User: I have a nanobody and its target, a DUF5753 domain-containing protein from Streptomonospora. How does the starting design sit?

Target: MLPVTHLFGHIMALLHATPDAVIAVSDDGTVRICPRSEVAAGEHAVYSRDRMLSEGLVFTPAALEALAARITAKLSDWELVA

Starting nanobody: QVQLVESGGGLVQPGGSLRLSCAASGSIADYSFMGWYRQAPGKQRELVAHITDDGITLYADSVKGRFTISRDNAKNTVYLQMNSLKPEDTAVYYCNEHSVHYSGPSRTHIDVTESWGQGTQVTVSS

Predicted structure:
């Protein structure tokens, strides 16, 4: 569904986003970062800057890969349920 | 569109060293993240090292202490110094770049684009 390397780029970019930013993923797999209030119909907010900071995400390859896999699994579950 | 050109691969004996270079050219983003991935035959491409434009580094556990990533922002070039090379380091090494683009009201939207080099072969063999 999503290339893990593409998601890594967005996770890294979230550090430079506004405090209210989220990673939003469209049904077609398009990924962008925007404020939570601007997530569009047909997009899913899959991770947030607030959550990243509150969870204390450690920037290691293993932690980033685990996060990317978790996000990818949630998107697959939503597509199966939807 | 960013173009990436790798160089510095080759054949080396175990315990040897190589230095890879990746020069980026083309459209300049507000900032970028650059890194190296590798792929051995029959295996998935894996992250080796990554560096932000402000110098924060990230390494795979398998290369920590042996490999060093660095960046020359004036040349838009990233380097991978590979020391104490082992046969399991044999792979095609790919340079990767993520460009961060701001847009939208008050530059609150971020789009990230990804670019790949064509790869450079590293072979570690007796």

Advisor: It lies along the target's helix from Thr5 to His16, and its CDR3 reaches the strand around target Ile33. Binder residues Leu47 and Leu58 cover the region around target Pro61. Numbering is sequential along each chain, with no antibody scheme. All structures and outcomes here are computed rather than measured, with each change judged by how a structure prediction model rates the interface.

User: What does Y31I do in CDR1?

Advisor: It is predicted to strengthen binding greatly, and this design becomes the parent sequence. Both Tyr31 and Ile31 rest against target His16, so the contacts don't explain the gain. A compact aliphatic side chain may simply fit there more easily.

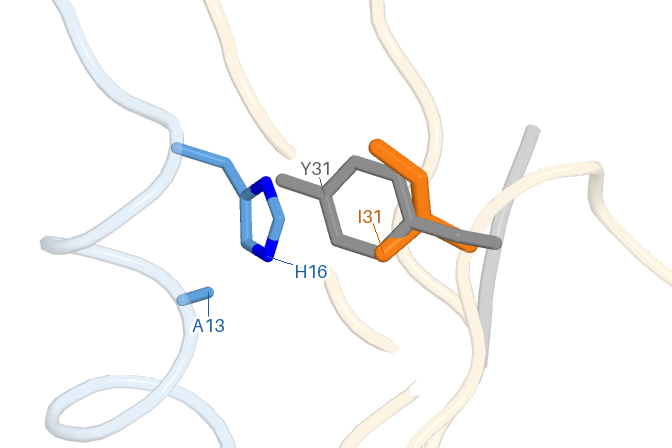
Y31I beside target Ala13 and His16, with the old side chain gray, the new one orange and target residues blue. Each close-up shows one of several predicted models, with close polar atoms joined by dashes; the text counts only contacts that most of the models share.

User: What about F33W/Y59K?

Advisor: Predicted binding is about the same, so the parent sequence stays. In CDR1, Phe33 covers target Met12, Ala13 and His16, while Trp33 keeps Met12 and Ala13, suggesting that a larger ring is tolerated. Binder position 59 only grazes target Pro61 either way.

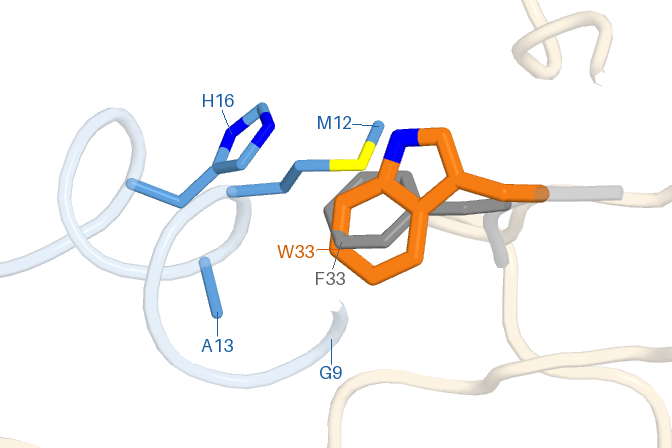
F33W with target Gly9, Met12, Ala13 and His16.

User: And I31T/F33T?

Advisor: This design is inferior by the score. Neither threonine holds a steady contact, and binder Tyr102 loses its hydrogen bond to the backbone of target His16. New bonds to target His6 apparently cannot make up for the lost hydrophobic cover on the helix.

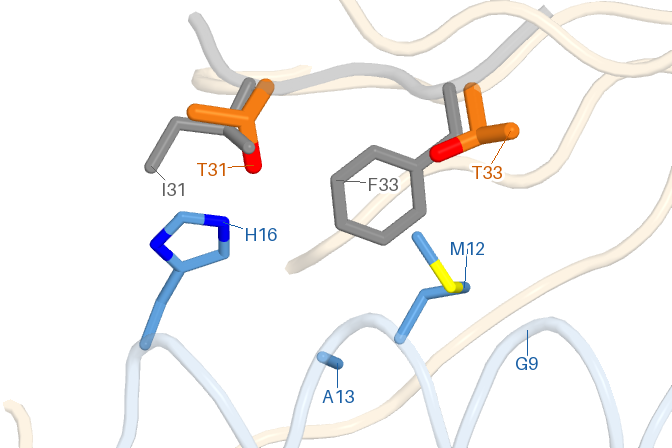
F33T and I31T with target Gly9, Met12, Ala13 and His16.

User: How does I31Y/T108S fare?

Advisor: It is predicted to bind far worse. Tyr31 gains a hydrogen bond to target His16, but in CDR3, Ser108 keeps only Pro35 of the target's Thr18 and Pro35. Binder His109 also loses its bond to target Arg32. Undoing Y31I could account for much of the drop.

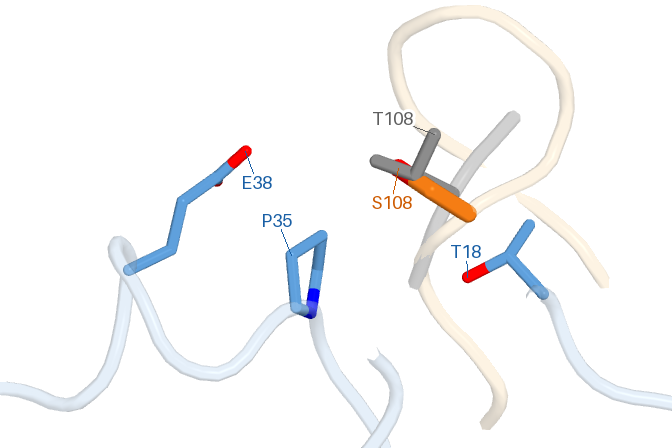
T108S with target Thr18, Pro35 and Glu38.

User: What happens with P105R/V112N in CDR3?

Advisor: The pair is computed to be highly unfavorable, and the model cannot place the nanobody reliably. Pro105 hardly reaches target Glu38, whereas Val112 nestles against target Gly9 and His10. A polar amide may suit that snug spot poorly, though losing the proline could also unsettle the loop.

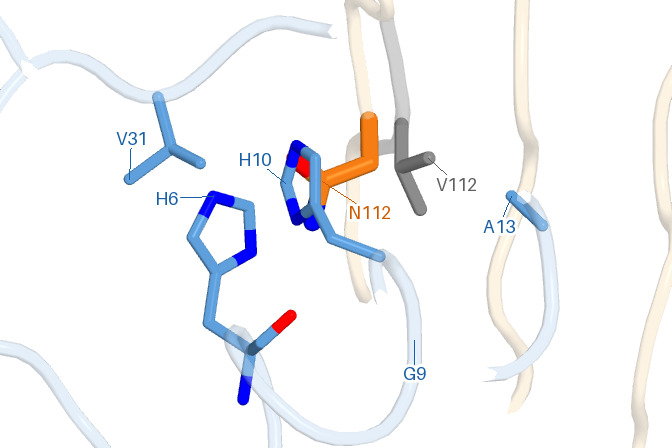
V112N laid onto the parent's pose, with target His6, Gly9, His10, Ala13 and Val31.

User: Does D53S in CDR2 matter?

Advisor: It leaves predicted binding essentially unchanged and is not kept. Asp53 only brushes target His16 in this parent, and Ser53 makes no lasting contact, so there seems little to lose.

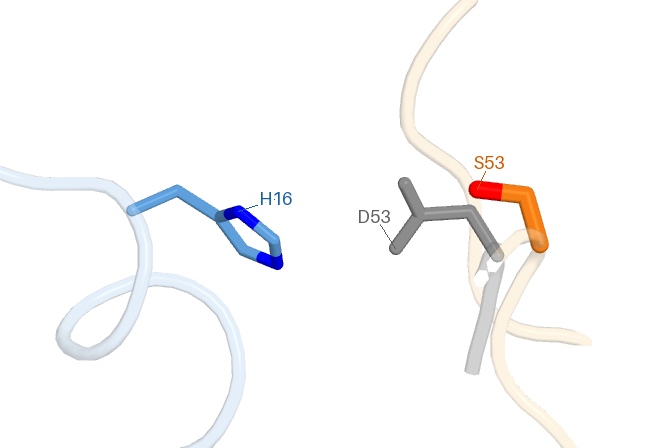
D53S near target His16.

User: What about F33V/P105A?

Advisor: These changes are predicted to impair binding severely, leaving the docking uncertain. Valine probably cannot span target Met12, Ala13 and His16 as the phenylalanine ring does. However, binder Pro105 is replaced too, so the cause stays open.

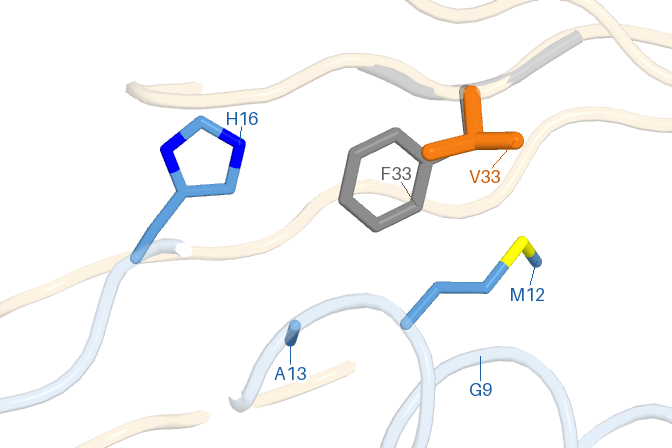
F33V laid onto the parent's pose, with target Gly9, Met12, Ala13 and His16.

User: And T52M/D111T?

Advisor: This design is predicted to bind better and becomes the parent sequence. In CDR2, Thr52 has no steady partner, but the longer Met52 reaches target Met12 and Phe59, plausibly filling a hydrophobic gap. Thr111, like the aspartate, only skims the target. Binder Tyr37 also picks up target Phe8, and binder Val112 gains a backbone hydrogen bond to target His10. Neither change is tested alone, so the credit belongs to the pair.

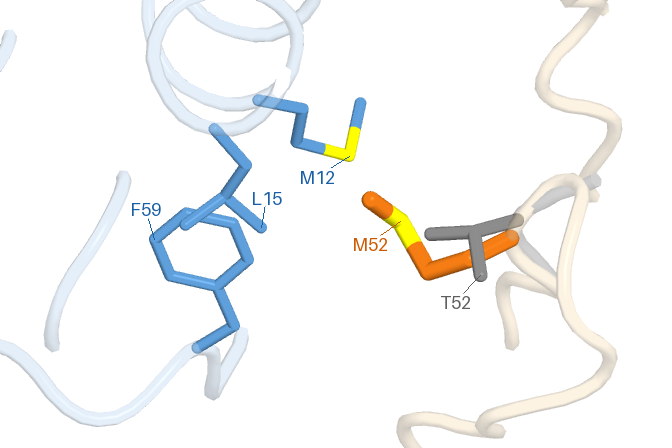
T52M with target Met12, Leu15 and Phe59.

User: What does I110V/E114R do in CDR3?

Advisor: It is predicted to weaken binding sharply, and no dependable arrangement emerges. Ile110 sits against target Ala17 and Ile33 and pairs its backbone with Ile33, while Glu114 hydrogen-bonds to target Thr5. Trimming the isoleucine could leave a gap, and arginine cannot accept hydrogen bonds as glutamate does. Either could be responsible.

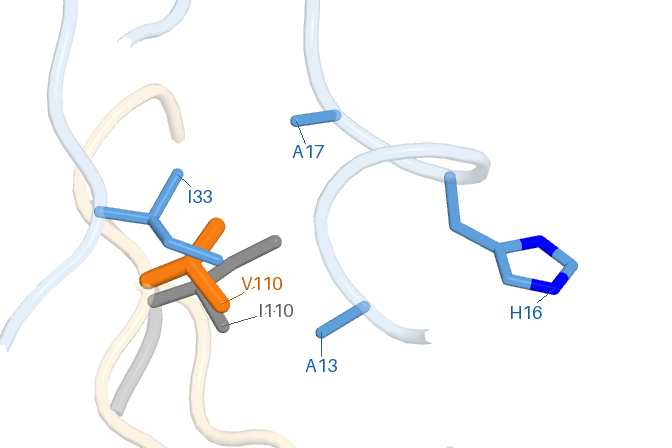
I110V with target Ala13, His16, Ala17 and Ile33.

User: How about Y102Q?

Advisor: By the score it is about level with the parent sequence, which stays. Both side chains at this CDR3 position make only glancing contact with target His16, so the ring appears dispensable.

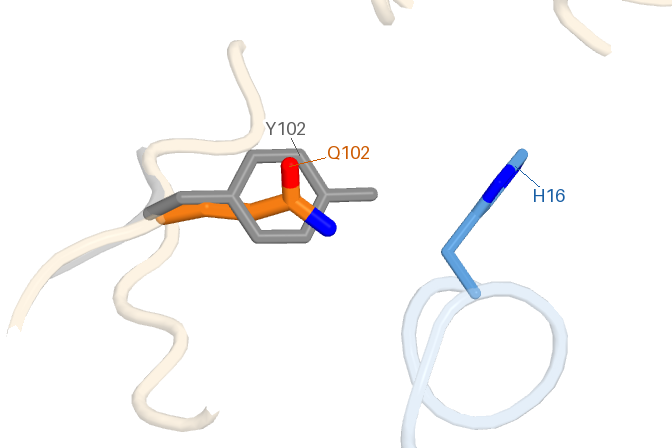
Y102Q near target His16.

User: And I31L?

Advisor: Predicted binding hardly moves, so Ile31 remains. Leucine leans on target His16 just as isoleucine does, consistent with this position favoring a medium-sized aliphatic group. A hydrogen bond that this parent makes from Asp53 to target His16 disappears without evident net cost.

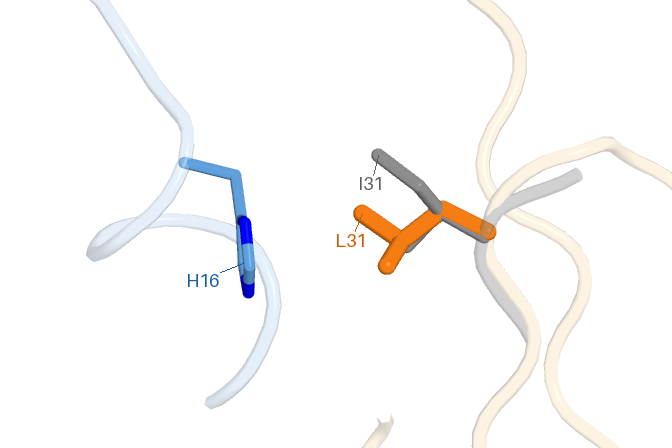
I31L beside target His16.

User: What comes of H109Y/E114H?

Advisor: The combination is computed to be unfavorable. In CDR3, His109 hydrogen-bonds to target Arg32 and Glu38, while Tyr109 keeps Glu38, drops Arg32 and adds contact with Pro35. His114 bonds to target His6 in place of Thr5, and binder Tyr37 and His98 lose interactions with Thr5 too. A looser hold on the start of the helix may contribute.

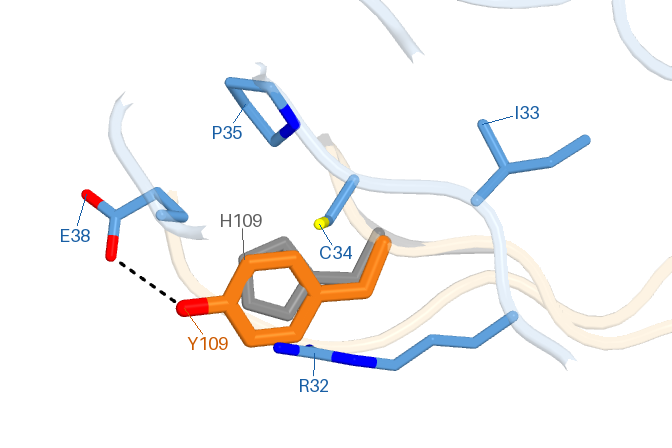
H109Y with target Arg32, Ile33, Cys34, Pro35 and Glu38.

User: What about F33L/L58F?

Advisor: This design is far inferior by the score, and its placement is unreliable. Leu33 removes the flat ring from the helix face, while Phe58 adds bulk where CDR2 meets target Phe59. Lost coverage, crowding or both could explain it.

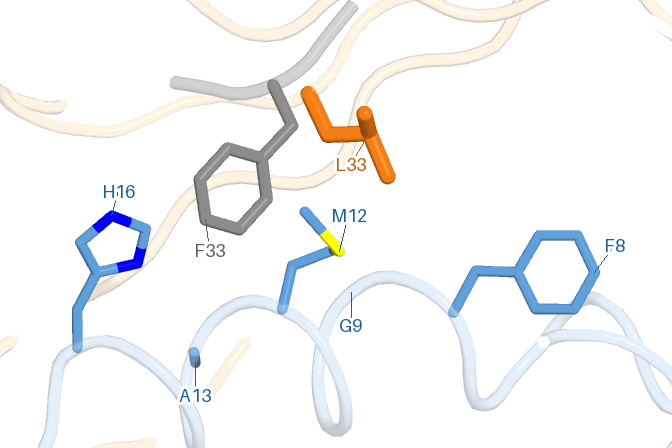
F33L with target Phe8, Gly9, Met12, Ala13 and His16.

User: How does I110F do?

Advisor: It is predicted to impair binding drastically, and the model finds no convincing way to dock it. With only one change, the effect traces to position 110. The space by target Ala17 and Ile33 probably cannot take a ring without disturbing the backbone pairing.

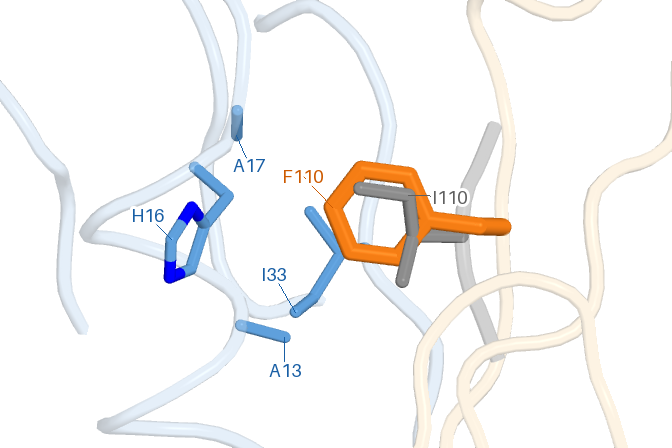
I110F with target Ala13, His16, Ala17 and Ile33.

User: And Y102V/T111W?

Advisor: The design is predicted to bind much worse. Val102 loses a faint contact with target His16, and Trp111 grazes target His10 but no longer Val31 or Arg32. Such small differences don't explain the drop, though a bulky tryptophan between binder Ile110 and Val112 might strain that segment.

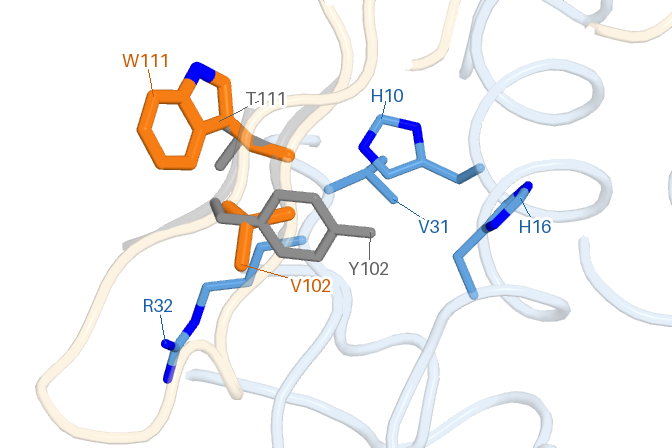
T111W and Y102V with target His10, His16, Val31 and Arg32.

User: What does V112A do?

Advisor: It is computed to be strongly unfavorable, leaving the binding mode in doubt. Alanine lacks the branches that valine sets against target Gly9 and His10. Glycine has no side chain, so the binder probably has to supply the bulk that fills this hollow.

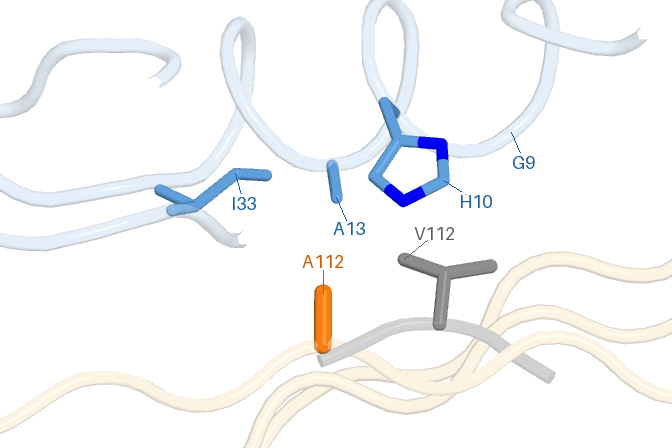
V112A with target Gly9, His10, Ala13 and Ile33.

User: What about I31Y/H98N?

Advisor: These changes are predicted to weaken binding greatly. Tyr31 again hydrogen-bonds to target His16, with no apparent benefit. In CDR3, His98 bonds to the backbone of target Thr5 and covers Gly9, whereas Asn98 loses the bond and scarcely reaches Gly9. Both changes may contribute.

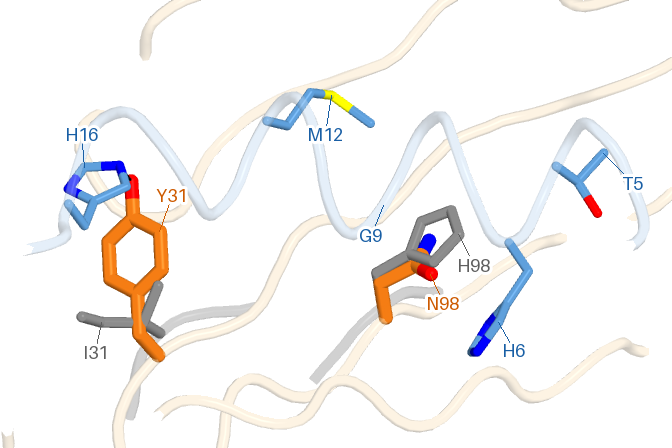
H98N and I31Y with target Thr5, His6, Gly9, Met12 and His16.

User: And H98Y/T108R?

Advisor: This design is predicted to improve binding and replaces the parent sequence. Tyr98 keeps the bond to the backbone of target Thr5 and spreads its larger ring over Thr5, Gly9 and Met12. Arg108 gives up target Thr18 but keeps Pro35 and forms a salt bridge with Glu38. Binder Met52 also reaches target Leu15, while binder His109 loses its bond to target Arg32. Broader packing and the charge pairing may both help, but their shares cannot be separated.

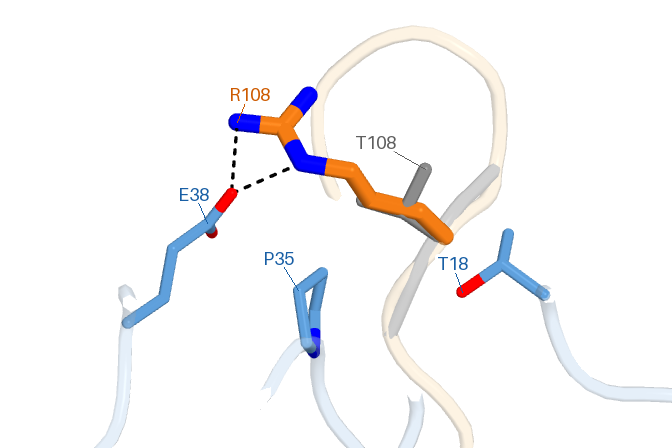
T108R with target Thr18, Pro35 and Glu38.

User: Which design comes out best overall?

Advisor: The one carrying Y31I/T52M/H98Y/T108R/D111T. It is predicted to bind far better than the start, and its interface is modelled with confidence.

Final nanobody: QVQLVESGGGLVQPGGSLRLSCAASGSIADISFMGWYRQAPGKQRELVAHIMDDGITLYADSVKGRFTISRDNAKNTVYLQMNSLKPEDTAVYYCNEYSVHYSGPSRRHITVTESWGQGTQVTVSS

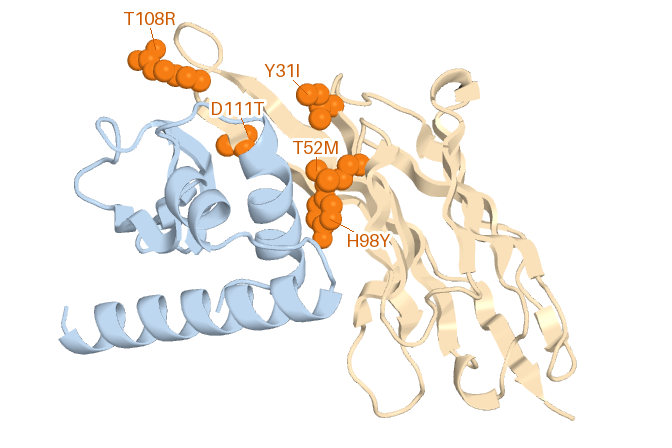
The whole final complex, with the target pale blue, the binder pale orange and the side chains that differ from the start as orange spheres.

User: So what does this target want from a binder?

Advisor: The predictions favor close hydrophobic cover of the target's helix. That means isoleucine or leucine at binder position 31 against target His16, an aromatic ring at 33 over target Met12 and Ala13, and valine at 112 against target Gly9 and His10. Binder Ile110 holds the neighboring strand at target Ile33. Single changes support the choices at 31, 110 and 112, while the case for 33 rests on paired changes.

Also favored, each as part of a pair, are Met52 reaching toward target Met12 and Phe59, Tyr98 along the helix, and Arg108 opposite target Glu38. Binder His109 and Glu114 supply hydrogen bonds to target Glu38 and Thr5, and framework residues Tyr37, Leu47 and Trp116 complete the contact around target Thr5, Phe8 and Pro61. Binder positions 53 and 102 tolerate the small polar or amide replacements tried singly.

The predictions argue against tyrosine at 31, phenylalanine at 110 and alanine at 112. Less directly, they disfavor nonaromatic residues at 33, asparagine at 98, tryptophan at 111 and replacing Pro105 or Glu114. An extra hydrogen bond does not appear to make up for a side chain that fits poorly.